# Mutating a nanobody against a DUF1573 protein

The surface covered by this nanobody consisted of beta strands and adjoining loops on a DUF1573 domain-containing protein from Bacteroidales, a patch mixing lysines with acidic and hydrophobic residues. All structures and binding effects described here were predicted computationally, and none was measured.

Target sequence: MRIIKVIFGFSILLTFSCGSKSTTTAEQVLDSTRFAELTYIDDFFDAGTVHSGEQVKHSFRFRNTGNAPLVVKDIIPSCGCTKVEVSKKILKPNEEAYIDVIFDSKGWYGSQYKAVTLRTNGVIREKSVTLKVNVIP

Starting nanobody: QGQLVESGGGLVQPGGSLRLSCADAGDNLGNYIMAWYRQAPGKERELVARISRLGITLYADFVKGRFTISRDNAKSTLYLQMNSLKPEDTAMYYCARENVDTLDEDYWGQGTRVTVSA

Predicted starting complex, target first:
Amino acid sequence: MRIIKVIFGFSILLTFSCGSKSTTTAEQVLDSTRFAELTYIDDFFDAGTVHSGEQVKHSFRFRNTGNAPLVVKDIIPSCGCTKVEVSKKILKPNEEAYIDVIFDSKGWYGSQYKAVTLRTNGVIREKSVTLKVNVIP
Amino acid sequence: QGQLVESGGGLVQPGGSLRLSCADAGDNLGNYIMAWYRQAPGKERELVARISRLGITLYADFVKGRFTISRDNAKSTLYLQMNSLKPEDTAMYYCARENVDTLDEDYWGQGTRVTVSA
Repeated sequence: MRIIKVIFGFSILLTFSCGSKSTTTAEQVLDSTRFAELTYIDDFFDAGTVHSGEQVKHSFRFRNTGNAPLVVKDIIPSCGCTKVEVSKKILKPNEEAYIDVIFDSKGWYGSQYKAVTLRTNGVIREKSVTLKVNVIP
Repeated sequence: QGQLVESGGGLVQPGGSLRLSCADAGDNLGNYIMAWYRQAPGKERELVARISRLGITLYADFVKGRFTISRDNAKSTLYLQMNSLKPEDTAMYYCARENVDTLDEDYWGQGTRVTVSA
């Protein structure tokens, strides 16, 4: 994969050398000092009360708090009633991204907890966020 | 893949309104996560508003309900409706398309200037 850079430096030539001539998409070598780490900025959202049939929307924020690229391999909603999307599948260290979630409450009633799990190359391979909503007629 | 083109900037008095547009004749913007950023002189570029492919919007705190991001999929056009403009909103405004699958930088337009002054 080629890294494309547009550097707005002024001054120039700051050389874009983005020093990222590091190993390209090569799998992280077995180096215990390099790791990706998924950290959620928020992992729980209570949407309050809605009427059945309303859509409930939320964006959960997460960050790569490791020192190697974080790769999102899968996005796993707890049910088909939940549509999900991530804003980035590959994050540089310290980069943030979002999980966008829509829960369709049609046909659901009562207190609902809908989880979304990211499967990644982080030290902990699967980590989840939860959307809570109470659905009334 | 075309080039993002912003329009709708200009000079406006405090309290006024502007509607920014962003289009790309060679691409359907509805397939992307899109955002508006701004950069005032001497400051870092900052997010203004974001819209996901699912239609979920997200706004910077300084917006405080004054701006609305939207898109028209039929016209493949992204909008930023800006109301109650203040002098501190003066900046270059950029449309951006987020890169989801790579480490490459987001794709940016050339920007449109907004100036808010009495």

Numbering runs sequentially along each chain and follows no antibody scheme. Residues belong to the nanobody unless marked as the target's. Each variant was compared with its parent, the best design so far. The first parent, the starting nanobody, had no reliably predicted binding mode.

## Ile33 to Met, Leu54 to Arg, Asp101 to Lys

These mutations fell in CDR1, CDR2 and CDR3, respectively, where no contacts could yet be assigned. Predicted binding was reduced, and the parent was kept. The more positively charged variant also lacked a dependable pose, leaving no structural explanation.

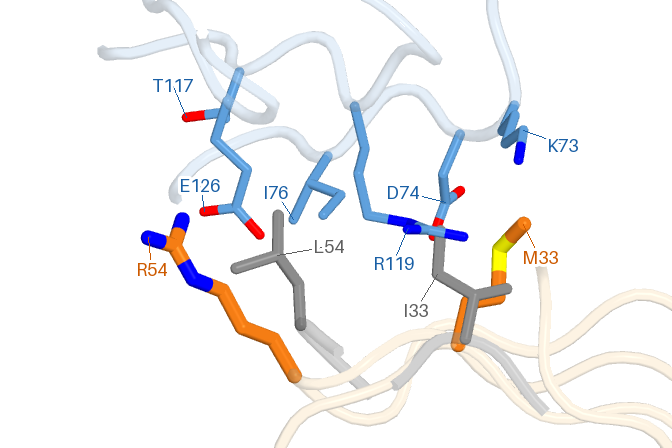
Leu54 to Arg and Ile33 to Met near target Lys73, Asp74 and Glu126, with the parent overlaid on the variant's pose (old side chains gray, new ones orange, target residues blue). In every panel, a dashed line is a polar contact in that particular model; the text goes by what most predictions agree on, which may be fewer bonds.

## Arg50 to Gln, Gly55 to Asp, Thr102 to Gly

Arg50 and Gly55 in CDR2 and Thr102 in CDR3 likewise had no known partners. Their replacement was expected to hurt and was dropped. The binding mode remained uncertain, so the cause was unclear.

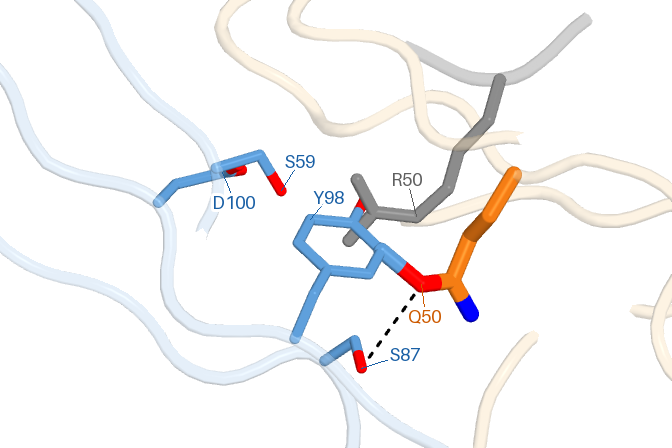
Arg50 to Gln near target Ser59, Tyr98 and Asp100.

## Leu54 to Ile, Glu98 to Leu

Neither Leu54 in CDR2 nor Glu98 in CDR3 had defined contacts. The pair of mutations was predicted to improve binding, and this variant became the parent.

A well-defined pose emerged. Ile54 lay against target Lys83, Val84, Glu85, Asp100 and Ile102, with a backbone hydrogen bond to target Glu85, while Leu98 made no consistent target contact. Beta-branched isoleucine may have fitted the strand surface, and Leu98 may have influenced the shape of CDR3, but their effects were not separated.

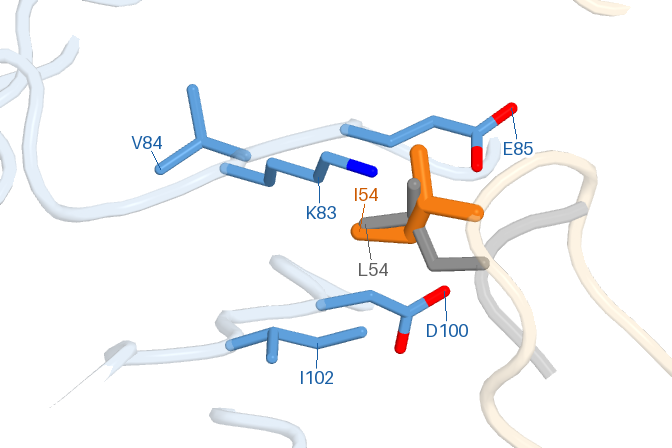
Leu54 to Ile among target Lys83, Val84, Glu85, Asp100 and Ile102.

## Ile33 to His

Ile33 in CDR1 rested against target Glu85 and Ser87. Histidine was predicted to destabilize the complex severely and was rejected. The nanobody could no longer be placed reliably, perhaps because a flat, polar ring could not reproduce the aliphatic packing.

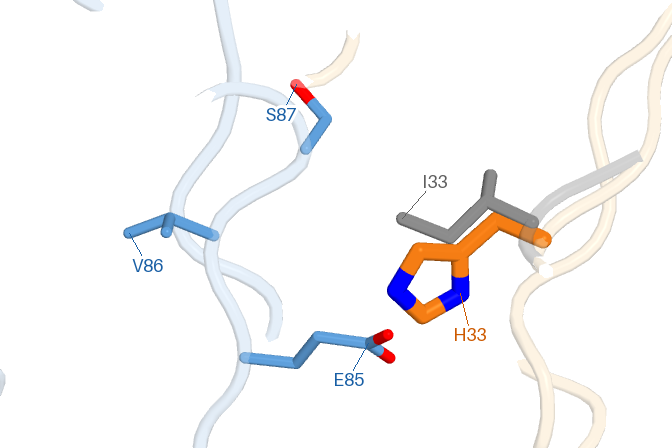
Ile33 to His on the parent's pose, near target Glu85, Val86 and Ser87.

## Ser52 to Pro, Arg53 to Lys, Asp101 to Asn

In CDR2, Ser52 grazed target Glu85 and Asp100, and Arg53 held target Glu85 through packing, a salt bridge and a backbone hydrogen bond. Asp101 formed a salt bridge with target Lys89. Predicted binding was greatly reduced, so the parent stayed. No clear pose remained. Proline may have distorted CDR2, or the other mutations may have disrupted the charge pairs.

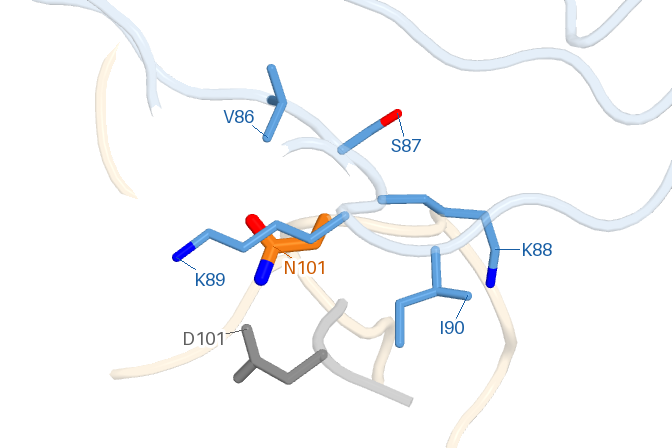
Asp101 to Asn on the parent's pose, near target Lys88, Lys89 and Ile90.

## Thr102 to Ser

Thr102 only brushed target Lys88 and Ile90. Predicted binding was essentially unchanged, and threonine was retained. Serine made the same light contacts, suggesting that the threonine methyl group contributed little in this parent.

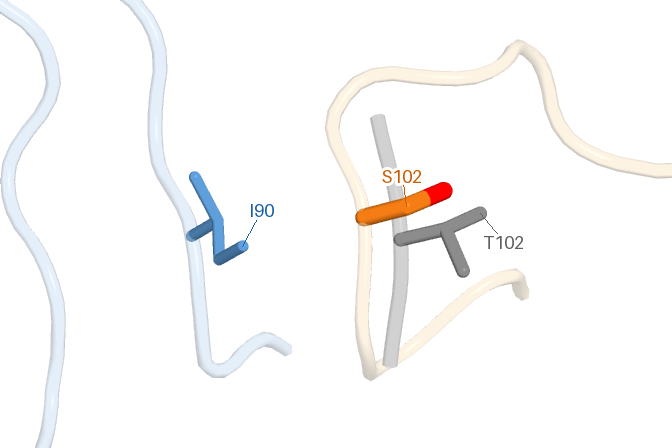
Thr102 to Ser beside target Ile90.

## Arg53 to Ser, Asp101 to Gly, Leu103 to Val

Arg53 and Asp101 paired with target Glu85 and Lys89, respectively, while Leu103 in CDR3 leaned on target Ile90 and Lys92. Shortening all three was expected to reduce affinity sharply, and the variant was discarded. Its placement was uncertain, plausibly because it gave up salt bridges and hydrophobic surface at once.

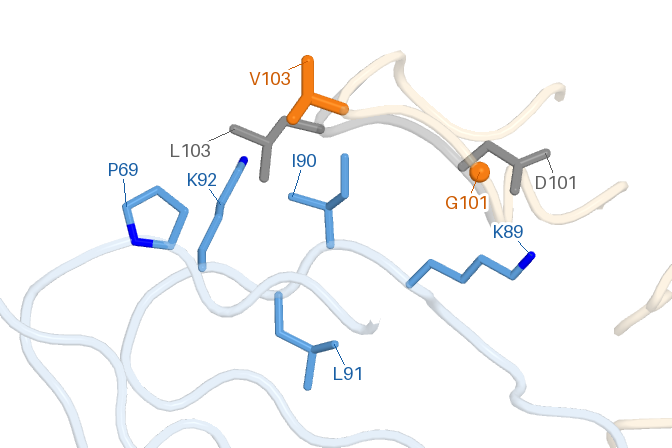
Leu103 to Val and Asp101 to Gly near target Lys89, Ile90 and Lys92.

## Asp101 to Leu

The Asp101 carboxylate met the amino group of target Lys89. Leucine was predicted to impair binding severely, so aspartate stayed. This mutation alone left the pose unresolved, which suggested that the charge pair helped anchor CDR3.

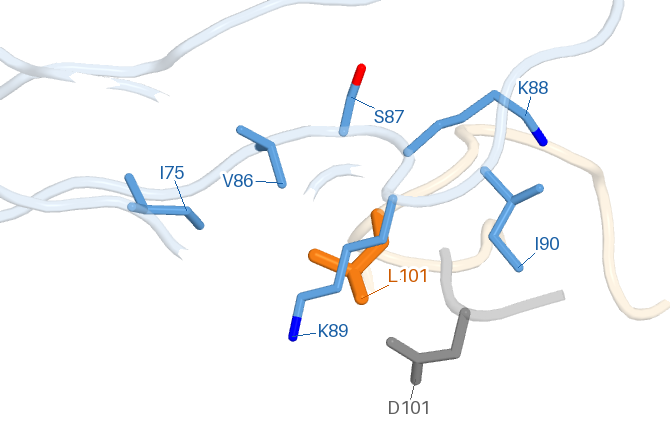
Asp101 to Leu on the parent's pose, near target Lys88, Lys89 and Ile90.

## Arg50 to Lys

Arg50 formed a salt bridge with target Asp100. Lysine was predicted to destabilize the complex greatly and was not adopted. The charge was preserved, yet no convincing pose survived. The longer reach and broader hydrogen bonding of arginine probably mattered here.

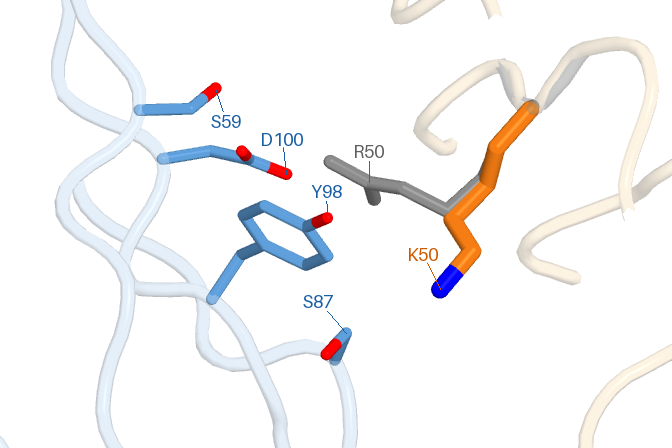
Arg50 to Lys on the parent's pose, near target Ser59, Tyr98 and Asp100.

## Ile56 to Gln, Asn99 to Tyr

Ile56 in CDR2 touched target Lys57, Asp100, Val101 and Ile102, and Asn99 in CDR3 made a backbone hydrogen bond to target Lys88. The mutations were expected to hurt badly and were dropped. The binding mode became unclear. Polar glutamine may have spoiled the packing, or tyrosine may have crowded CDR3.

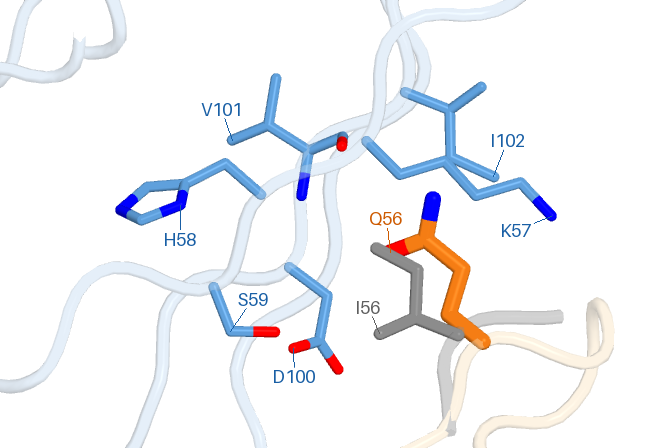
Ile56 to Gln on the parent's pose, near target Lys57, Asp100 and Ile102.

## Ile54 to Asn, Asp101 to Tyr

Ile54 covered the strands around target Val84 and Ile102, and Asp101 paired with target Lys89. Predicted binding was much reduced, and the parent stood. No trustworthy pose was found. Both hydrophobic packing and charge pairing probably suffered, though neither mutation could be blamed alone.

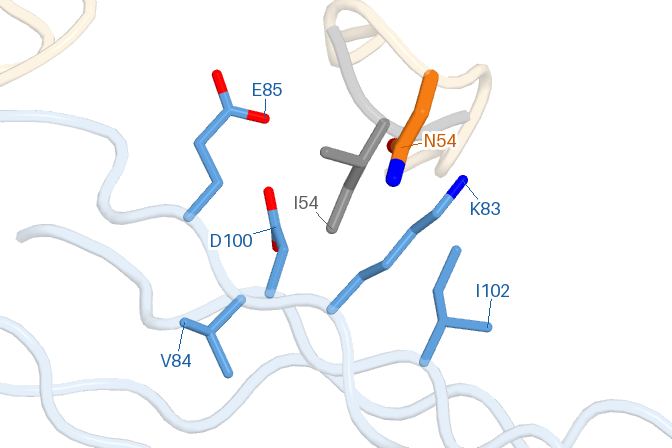
Ile54 to Asn on the parent's pose, near target Val84, Glu85 and Ile102.

## Arg53 to Thr

The contacts of Arg53, including its salt bridge, were all with target Glu85. Threonine was expected to reduce affinity greatly and was rejected. The pose lost definition, presumably because a short, neutral side chain could neither pair with the glutamate nor lie along it.

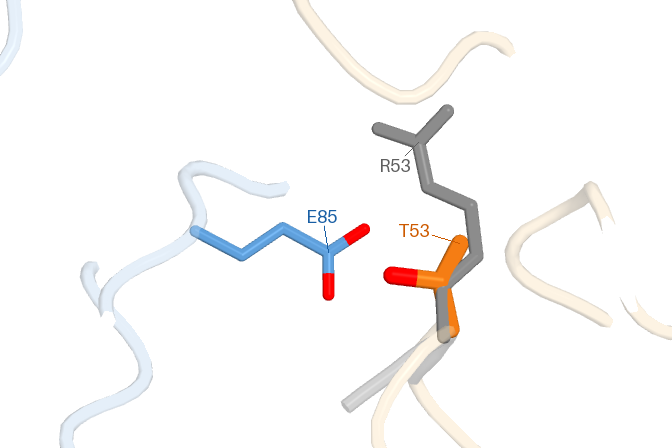
Arg53 to Thr on the parent's pose, beside target Glu85.

## Leu103 to Ile

Leu103 sat against target Ile90 and Lys92. Its isomer was predicted to stabilize the complex and was carried forward.

Ile103 kept those partners and also reached target Pro69. Thr102 and Asp104 gained backbone hydrogen bonds to target Lys88, and Arg50 came against target Tyr98, while Ile54 lost its backbone hydrogen bond to target Glu85. Moving the side-chain branch may have seated CDR3 more snugly on the target loops.

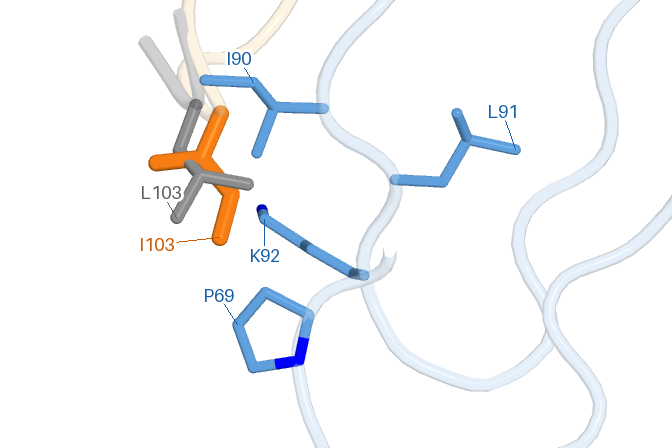
Leu103 to Ile among target Pro69, Ile90, Leu91 and Lys92.

## Ile56 to Val

Ile56 contacted target Lys57, Asp100, Val101 and Ile102. Valine, one carbon smaller, was expected to enhance affinity and joined the parent.

Val56 touched only target Asp100 and Ile102, and Ser52 now settled against target Asp100. A smaller side chain that remained hydrophobic and beta-branched may have let CDR2 approach the strands more closely.

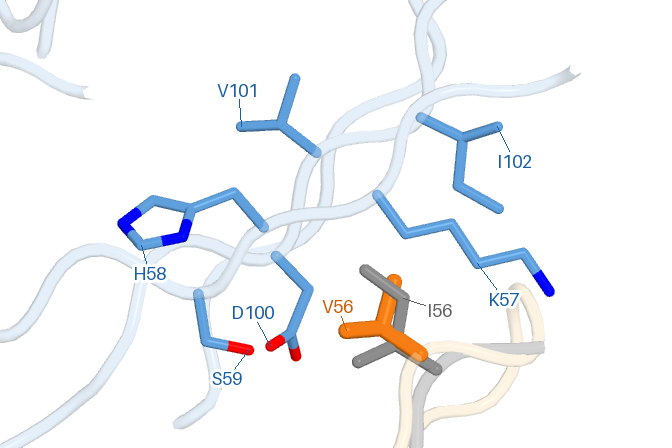
Ile56 to Val near target Lys57, Asp100, Val101 and Ile102.

## Ser52 to Arg

Ser52 lay against target Asp100. Arginine was predicted to impair binding severely, and serine was kept. The variant had no dependable pose. Although the nearby target acid offered an opposite charge, there was probably too little room for arginine.

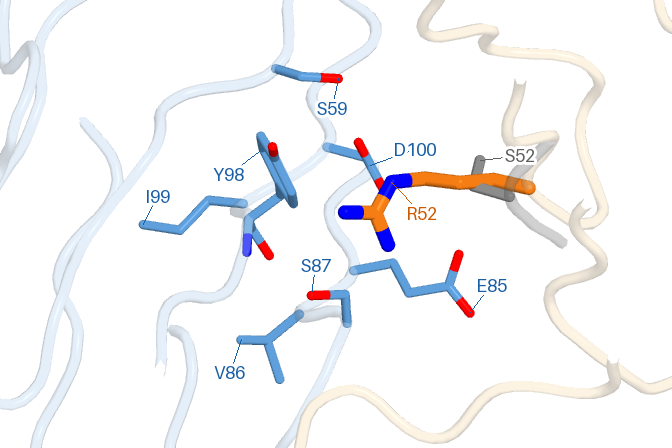
Ser52 to Arg on the parent's pose, near target Glu85, Tyr98 and Asp100.

## Asp101 to Phe

Asp101 still formed its salt bridge with target Lys89. Phenylalanine was expected to reduce affinity and was not kept. The ring rested on that lysine, but Val100 lost contact with it, and Asp104 lost its backbone hydrogen bond to target Lys88. As with leucine, hydrophobic surface seemed a poor substitute for the charge.

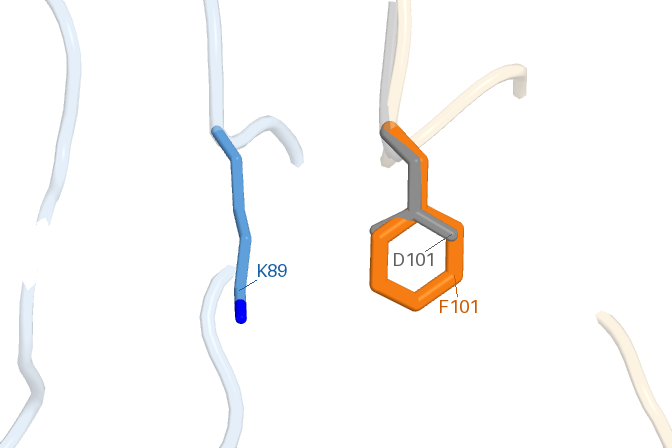
Asp101 to Phe beside target Lys89.

## Gly55 to Gln, Thr102 to Val

Gly55 and Thr102 made backbone hydrogen bonds to target Lys57 and Lys88, respectively. The variant was predicted to destabilize the complex greatly and was set aside.

Gln55 kept its bond, but Val102 only skimmed target Lys88. Asn99 and Asp104 also lost their bonds to that lysine, and Ile103 left target Pro69. Val100 gained contact with target Lys88, and Asp104 formed a salt bridge with target Lys92. Disrupted hydrogen bonding along CDR3 was a plausible cause, though either mutation could have contributed.

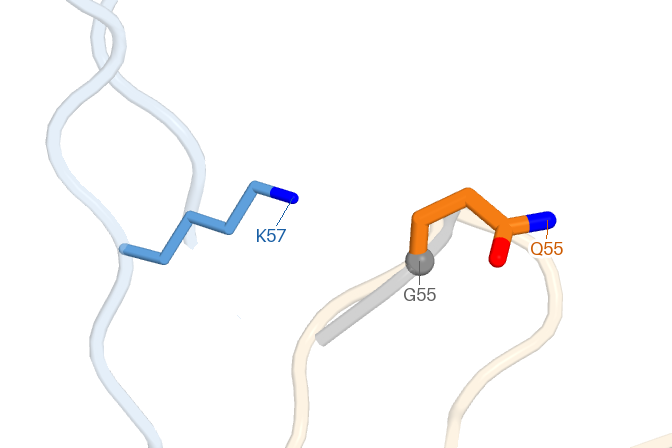
Gly55 to Gln beside target Lys57.

## Leu58 to Pro, Asp104 to Glu, Glu105 to Asp

Leu58 in CDR2 touched target Tyr98. In CDR3, Asp104 made a backbone hydrogen bond to target Lys88, and Glu105 formed a salt bridge with target Lys92. Predicted binding was improved, and all three mutations were kept.

Glu104 and Asp105 preserved the interactions of their predecessors. Pro58 lay against target Ser59, and framework Leu47 now met target Tyr98. This repacking may have helped, as may the altered lengths of the acidic side chains, but no mutation was tested alone.

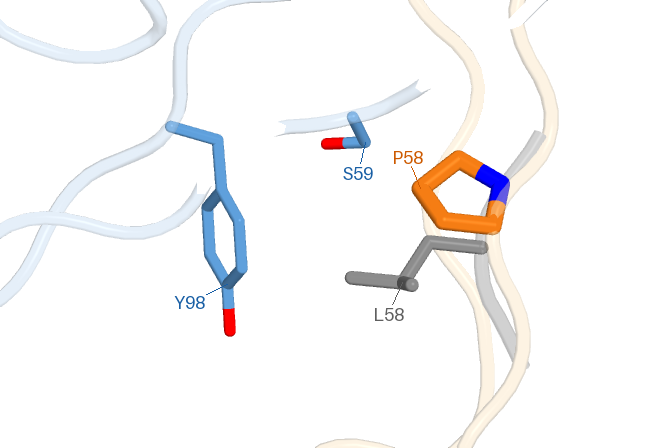
Leu58 to Pro near target Ser59 and Tyr98.

## The resulting design

The best design carried Leu54 to Ile, Ile56 to Val, Leu58 to Pro, Glu98 to Leu, Leu103 to Ile, Asp104 to Glu and Glu105 to Asp. Its predicted binding was greatly improved over the start, and its interface was modelled with confidence.

Final nanobody: QGQLVESGGGLVQPGGSLRLSCADAGDNLGNYIMAWYRQAPGKERELVARISRIGVTPYADFVKGRFTISRDNAKSTLYLQMNSLKPEDTAMYYCARLNVDTIEDDYWGQGTRVTVSA

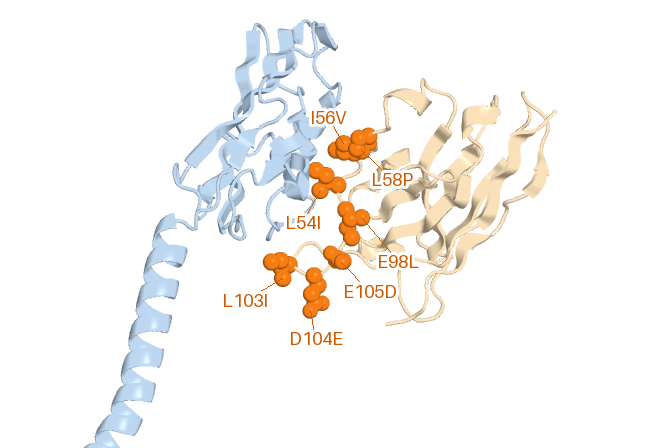
The whole final complex, with the target pale blue, the nanobody pale orange and side chains that differ from the start as orange spheres.

## What this target wanted from a binder

On the target strands, the predictions favored arginines at nanobody positions 50 and 53, paired with target Asp100 and Glu85. Around them they favored compact aliphatic residues (Ile33, Ile54 and Val56) and a small Ser52.

On the target loops, they favored an acidic CDR3, with Asp101 facing target Lys89 and Asp105 facing target Lys92. Ile103 supplied packing against target Pro69 and Ile90. Backbone hydrogen bonds tied positions 99, 102 and 104 to target Lys88, and Val100 to target Lys89.

Single mutations argued against histidine at 33, lysine at 50, arginine at 52, threonine at 53 and hydrophobic residues at 101. Overall, the predictions favored preserving the charge pairs and CDR3 hydrogen bonds while making small changes to the shape of the hydrophobic side chains beside them.